# Substitutions in a minibinder against an immunity protein 35 domain

The starting design was a 65-residue helical minibinder, modelled with its first and third helices against a largely loop-built surface of an immunity protein 35 domain-containing protein from Pseudonocardiaceae. Every structure and outcome here was computed rather than measured, so effects on binding are at best reasonable guesses.

Target sequence, possibly one domain of the protein: MLDELRTVLLDAAEDDWVYFAELESMILEITGSSDDLLRRAGEAAVQFVRDGTIIPGTLTETHGFTPWPTTPDESADRIHHEVTTMIRHGQDPLPGQICWFDIPDQTPE

Starting binder: SFSEEQKKAIEDSIRAYVDYISEQLGLSEELAERLIDFFFQLALATGDAVGTFDLAKAVFKKLRQ

In silico complex, binder last:
Amino acid sequence: MLDELRTVLLDAAEDDWVYFAELESMILEITGSSDDLLRRAGEAAVQFVRDGTIIPGTLTETHGFTPWPTTPDESADRIHHEVTTMIRHGQDPLPGQICWFDIPDQTPE
Amino acid sequence: SFSEEQKKAIEDSIRAYVDYISEQLGLSEELAERLIDFFFQLALATGDAVGTFDLAKAVFKKLRQ
């Protein structure tokens, strides 16, 4: 699942920024199961942020995607905390909640 | 079905996405505001912010072509 999710996520991120809740939709499509989608999305996001697959950030009107100023490990911990809090409260993230994702900078020439 | 805090989060996300992409595509500010209003009202009317954002991404993907 994670290798397949990584591929789907990176393909999506090449066309556009990906918001956190899109991971839930991707996992549902890949696995056919809606069980624990938010927890599974959070675990995947934590791993991908820690291993450098994707960068979490925000969207702004003036600059588009702006990476969080934190290290990958700090960012992963933040995502874990926010996901855990939402699960405890029975919430599901709206677009833009928790974070957006972009791929690491593909250095221009 | 959305709280006022949730409505603000939805609108802020739509605006950030649409304003930046519209500027990159050279769309007028008037068209950008109409798209923001449309997607925001659609999210409120359907109660489906994720589905509304998926639609917005599809629309802008077409415009980039």

Binder helix 1 ran from target Leu94 and Pro95 past Leu59 and Glu61 to Trp17. Helix 3 covered target Tyr19, Pro95 and Trp100, and presented basic side chains to the target's Asp15, Asp16 and Glu22. Each step substituted binder residues in the template, the best design up to that point.

Step 1. In helix 3, p.Lys57Asp was predicted to be severely damaging. The lysine had formed a salt bridge with target Glu22, hydrogen-bonded to the Trp17 backbone and lain against Asp16 and Tyr19. The variant could not be placed reliably, but a short carboxylate would probably lose those bonds and be repelled by this acidic patch. Lys57 stayed.

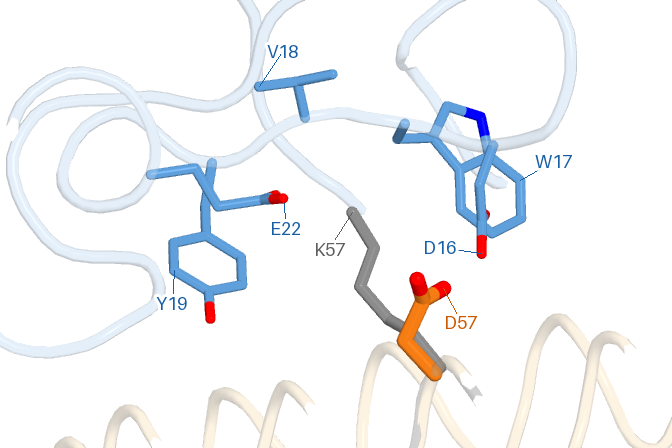
The p.Lys57Asp site, with the old side chain gray, the new one orange, and target Asp16, Trp17, Tyr19 and Glu22 blue. These views use one predicted model apiece and draw its polar contacts as dashes; some don't hold up in repeat predictions, and the text doesn't count them.

Step 2. The helix 1 pair p.Tyr17Phe and p.Asp19Val was predicted to be tolerated, without gain. Phe17 gave up the hydrogen bond to target Asp16 and contact with Trp17, but reached Trp100. Val19 removed a negative charge beside target Glu61, while binder Val50 lost its packing against target Tyr19. Gains and losses may have cancelled, and the template stood.

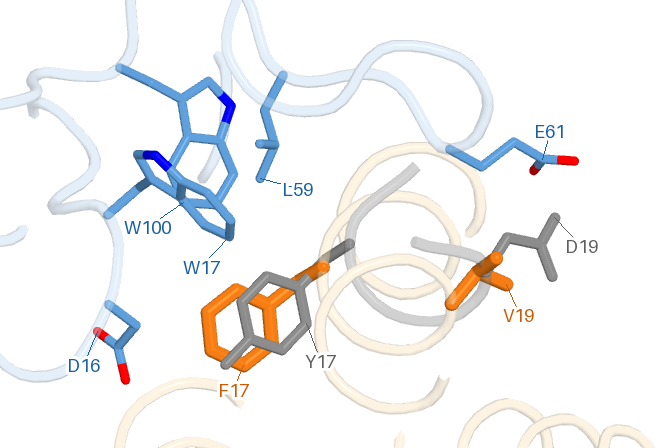
The p.Tyr17Phe and p.Asp19Val sites with target Asp16, Trp17, Glu61 and Trp100.

Step 3. Combining p.Gln6Ile and p.Ser13Phe was far inferior by the score, and neither was kept. Gln6 had rested on target Leu94, and Ser13 had hydrogen-bonded to the Pro95 backbone. No dependable arrangement emerged for the variant. A phenyl ring cannot make that bond and may have crowded the loop, though the substitutions were not separated.

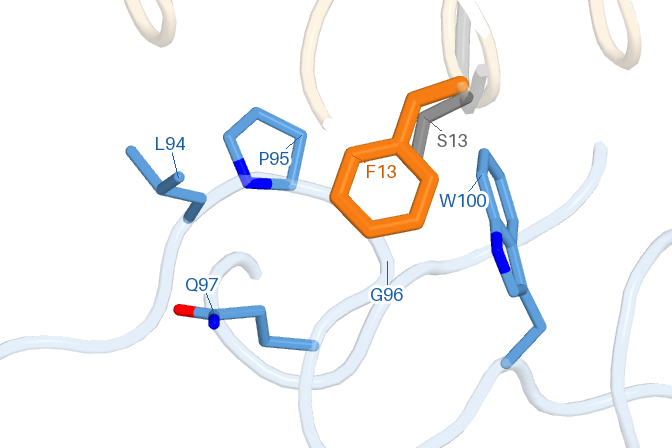
The p.Ser13Phe site beside target Leu94, Pro95, Gly96 and Trp100.

Step 4. With p.Val50Ile in helix 3, the design was about level by the score. Isoleucine still covered target Tyr19 and Pro95, but the hydrogen bond from its backbone to Tyr19 was gone. The extra carbon offered no evident benefit, and Val50 remained.

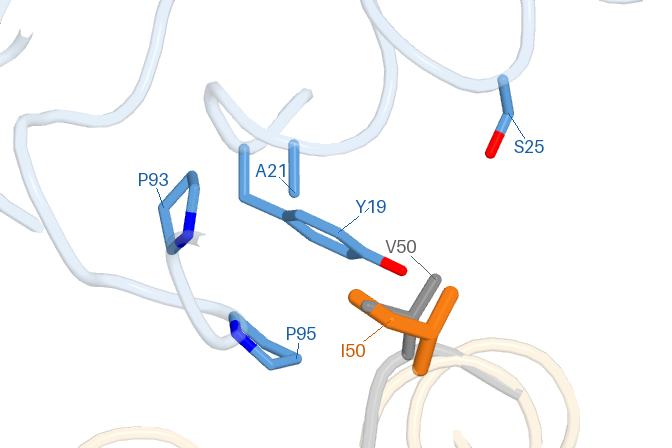
The p.Val50Ile site with target Tyr19, Ala21 and Pro95.

Step 5. Together, p.Ser13Thr and p.Ile21Arg in helix 1 were predicted to be strongly advantageous. Thr13 preserved the hydrogen bond to the target Pro95 backbone and added packing against that proline. Arg21 stayed on target Trp17 and gained a salt bridge with Asp16, while binder Lys61 settled against target Asp15. Either substitution could have supplied the gain, and both entered the template.

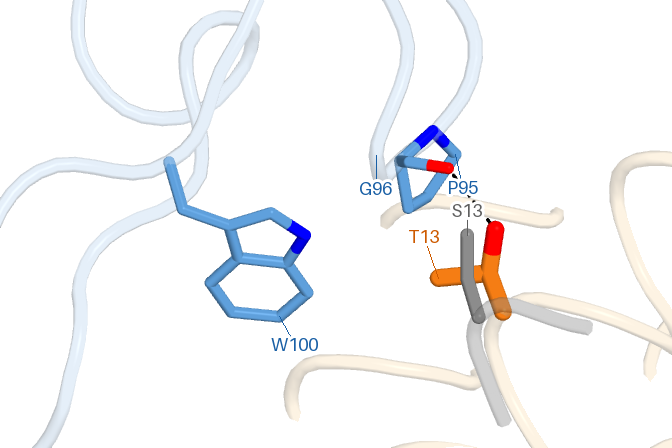
The p.Ser13Thr site with target Pro95, Gly96 and Trp100.

Step 6. The helix 3 substitution p.Phe53Met was far superior by the score and was carried forward. Both side chains touched target Tyr19, Pro95 and Trp100, so the contacts alone did not explain the difference. Flexible methionine may have fitted among those rings more comfortably than a rigid phenyl group.

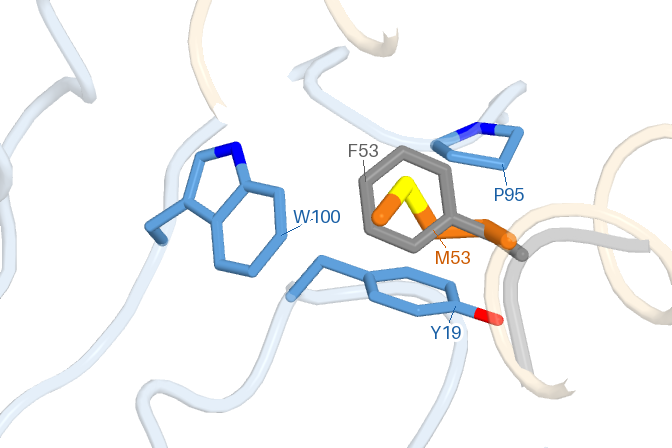
The p.Phe53Met site among target Tyr19, Pro95 and Trp100.

Step 7. Reversing a helix 1 charge with p.Arg15Glu was predicted to be tolerated, leaving the template unchanged. Arginine had leaned on target Glu61, whereas glutamate merely put a like charge nearby. The lack of a penalty suggested that charge mattered little here.

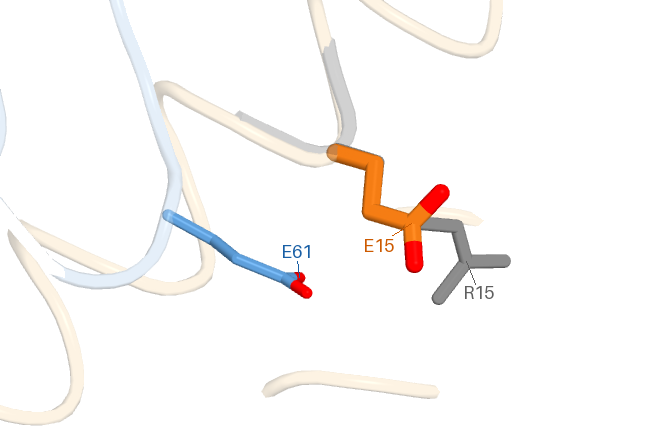
The p.Arg15Glu site beside target Glu61.

Step 8. Pairing p.Ala16Val with p.Arg21Gln made little difference by the score. Val16 added target Glu61 to its contacts with Leu59 and Thr60. Gln21 lost the salt bridge and only grazed target Asp16 and Trp17. Binder Thr13, Arg15 and Tyr17 also parted from target Trp100, Glu61 and Trp17, respectively. These losses apparently cost little or were offset, and neither substitution was adopted.

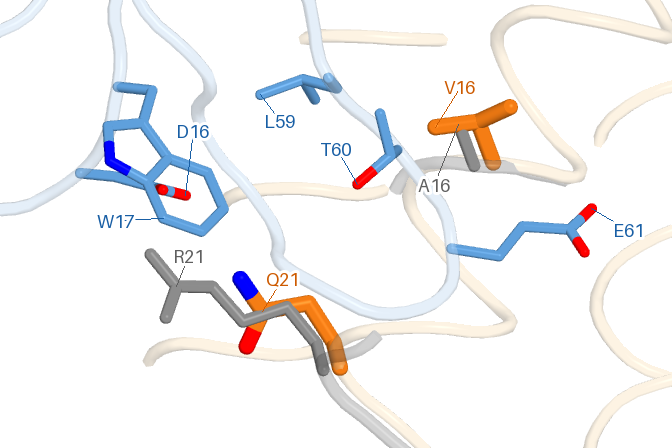
The p.Ala16Val and p.Arg21Gln sites with target Asp16, Trp17, Leu59, Thr60 and Glu61.

Step 9. The substitutions p.Gln6Arg and p.Tyr20Phe were predicted to be tolerated, but were not retained. Arg6 remained on target Leu94 and added a hydrogen bond to the Asp92 backbone. Phe20 kept the tyrosine's contacts with target Trp17 and Glu61 through Gly64, suggesting that the ring mattered more than its hydroxyl.

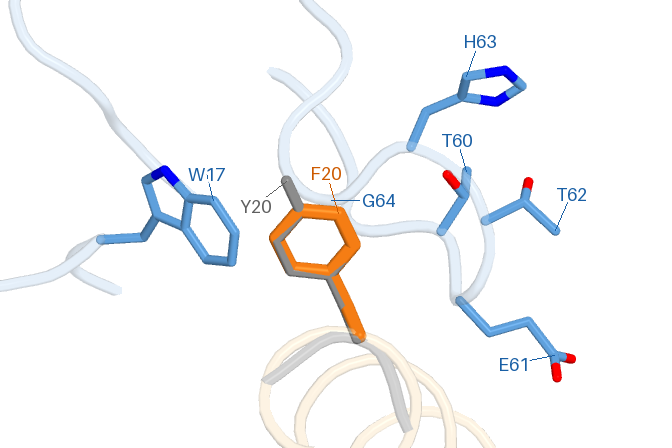
The p.Tyr20Phe site with target Trp17 and Thr60 through Gly64.

Step 10. Introducing p.Phe2Tyr and p.Thr13Tyr was predicted to be highly damaging, so the template stood. In the N-terminal loop, Tyr2 met target Leu94 as before. Tyr13 exchanged the hydrogen bond to the target Pro95 backbone for one to the Gly96 backbone, and lost Trp100. That made position 13 the likelier cause, although it was not changed alone.

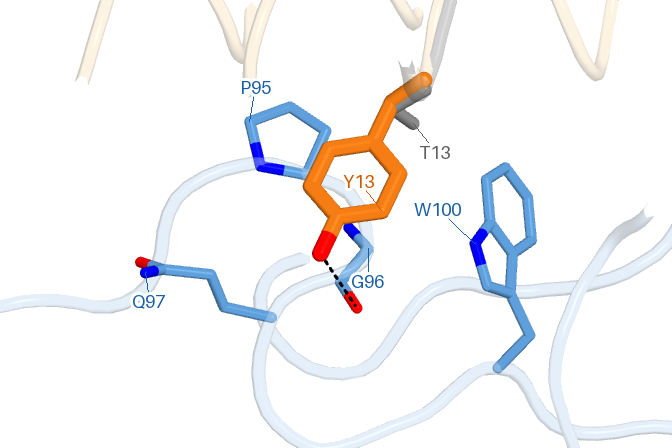
The p.Thr13Tyr site with target Pro95, Gly96, Gln97 and Trp100.

Step 11. The variant carrying p.Gln6Tyr and p.Ala49Met was much inferior by the score and was dropped. The new side chains still met target Leu94 and Pro95, respectively. However, binder Ile10 lost its packing against target Leu94, as did Thr13 against Trp100 and Val50 against Tyr19. Added bulk at either site may have propped the surfaces apart.

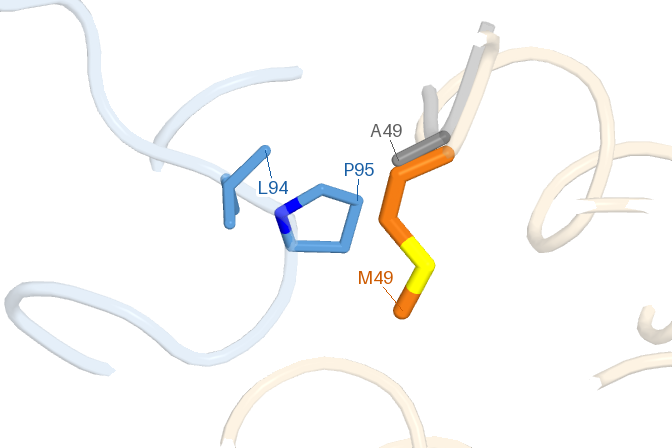
The p.Ala49Met site beside target Leu94 and Pro95.

Step 12. Combining p.Thr13Ile with p.Ala49Phe was predicted to be severely damaging, and neither was kept. Ile13 touched target Pro95, Gly96 and Trp100 without a hydrogen bond, and Phe49 extended to target Tyr19. Binder Glu5 and Ala9 gained contacts, and Ile10 shifted from target Leu94 to Pro95. Binder Tyr20 left target Thr62, and Val50 lost its backbone bond to Tyr19. The new packing apparently failed to repay this disruption.

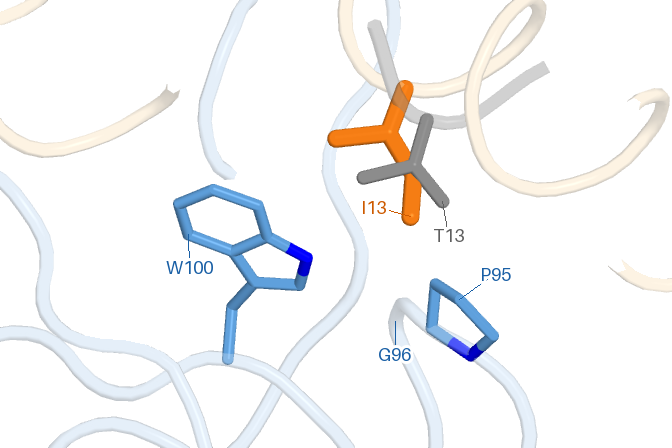
The p.Thr13Ile site with target Pro95, Gly96 and Trp100.

Step 13. With p.Thr13Ile and p.Ala16Arg, the design was inferior by the score and was set aside. Ile13 reached target Leu59 but again lacked the bond to Pro95. Arg16 hydrogen-bonded to the target Leu59 backbone and traded contact with Thr60 for Glu61. A second setback with isoleucine pointed toward the threonine hydroxyl, without excluding a cost from arginine.

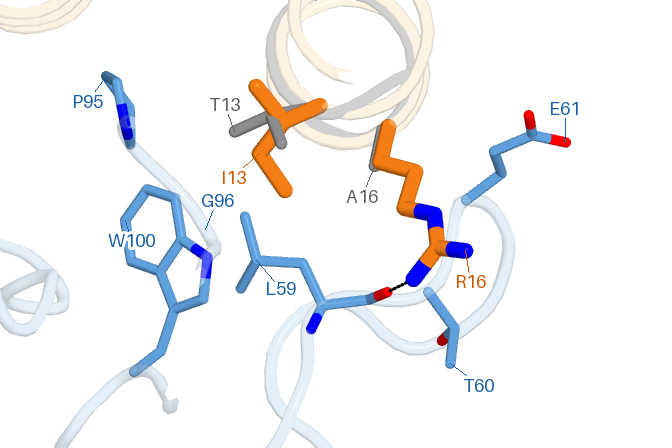
The p.Thr13Ile and p.Ala16Arg sites with target Leu59, Glu61, Pro95 and Trp100.

Step 14. The helix 1 pair p.Ala9Ile and p.Asp19Val was superior by the score and joined the template. Alanine had scarcely reached target Leu94, whereas Ile9 lay against both Leu94 and Gln97. Val19 kept contact with target Glu61 without the like charge. The unchanged outcome in step 2, which included Val19, hinted that Ile9 contributed more, but neither was isolated.

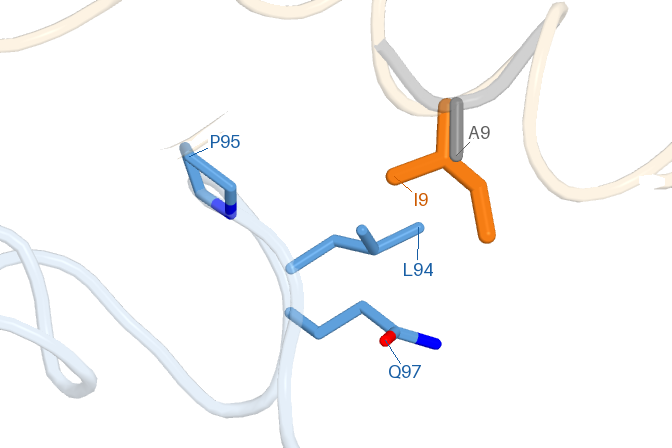
The p.Ala9Ile site with target Leu94, Pro95 and Gln97.

Step 15. Together, p.Gln6Glu and p.Arg21Gln were predicted to be tolerated, with no change of template. Glu6 maintained contact with target Leu94. Gln21 gave up the salt bridge to target Asp16, and binder Arg64 lost the one it had by then formed with Asp15. Neither bridge appeared essential.

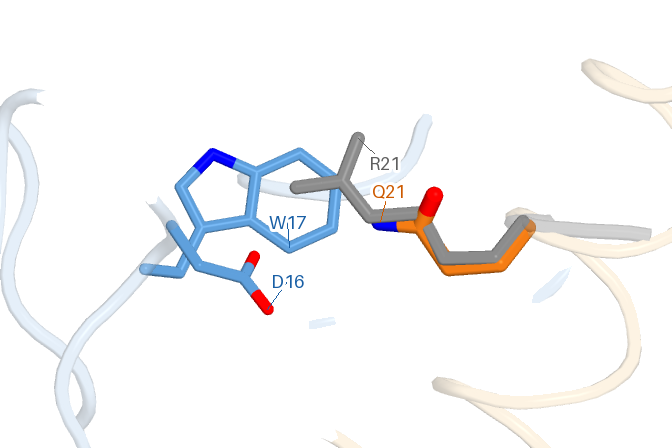
The p.Arg21Gln site with target Asp16 and Trp17.

Step 16. On its own, p.Arg21Gln was roughly equivalent by the score, and Arg21 stayed. The same salt bridges disappeared, and glutamine hardly reached target Asp16 or Trp17. Arginine therefore seemed dispensable in this background. The gain in step 5 may have owed more to Thr13, or to removing isoleucine from beside an acidic residue.

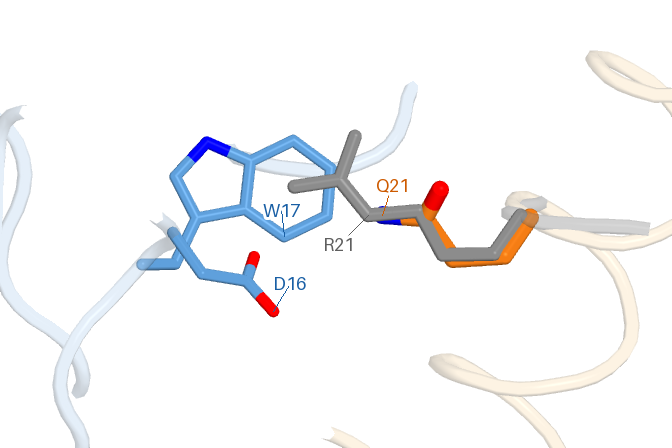
Target Asp16 and Trp17 around the p.Arg21Gln site.

Step 17. The combination of p.Arg21Gln and p.Asp54Asn was predicted to be tolerated and was not adopted. Gln21 brought the same losses as before. In helix 3, Asn54 kept the hydrogen bond to target Tyr19 while removing a like charge near Glu22, with no evident net benefit.

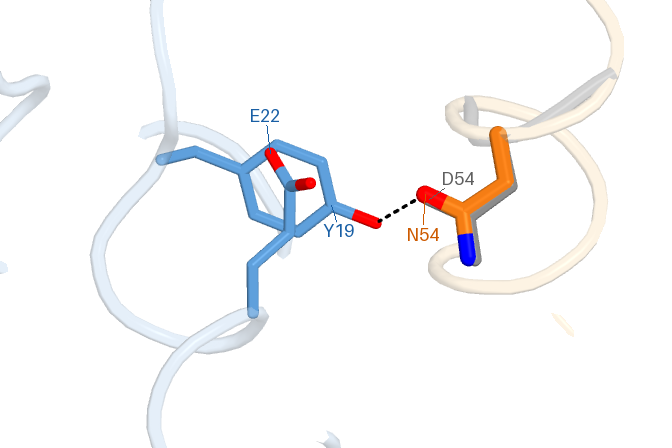
The p.Asp54Asn site with target Tyr19 and Glu22.

The best design overall was the template from step 14, which was far superior to the start by the score and had a confidently predicted interface. It carried p.Ala9Ile, p.Ser13Thr, p.Asp19Val, p.Ile21Arg and p.Phe53Met.

Final binder: SFSEEQKKIIEDTIRAYVVYRSEQLGLSEELAERLIDFFFQLALATGDAVGTMDLAKAVFKKLRQ

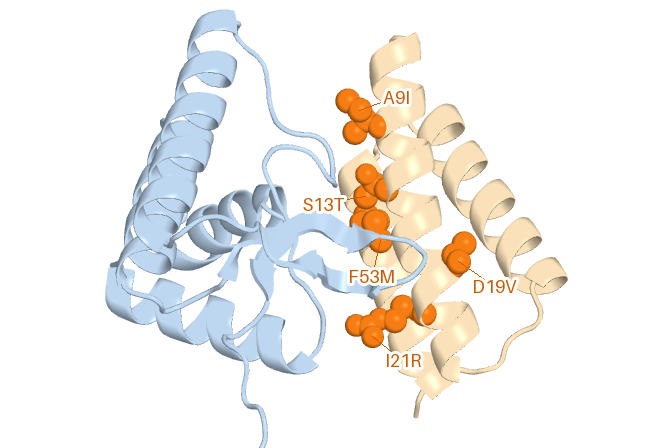
The whole final complex, with the target pale blue, the binder pale orange and side chains differing from the start as orange spheres.

The predictions favored a close fit around target Pro95 and a positive charge facing target Glu22. The clearest evidence, from single substitutions, supported methionine over phenylalanine at binder position 53 and lysine over aspartate at 57. Paired substitutions supported a small hydroxyl-bearing residue at 13, preferably threonine, bonded to the target Pro95 backbone. They also supported isoleucine at 9, against target Leu94, together with uncharged valine at 19.

Binder positions 17 and 20 accepted either tyrosine or phenylalanine, 50 accepted valine or isoleucine, and charge at 15, 21 and 54 seemed to matter little. The predictions argued against an acid at 57 and, with the caution due to paired substitutions, against aromatic or purely hydrophobic residues at 13 and bulky replacements for Ala49.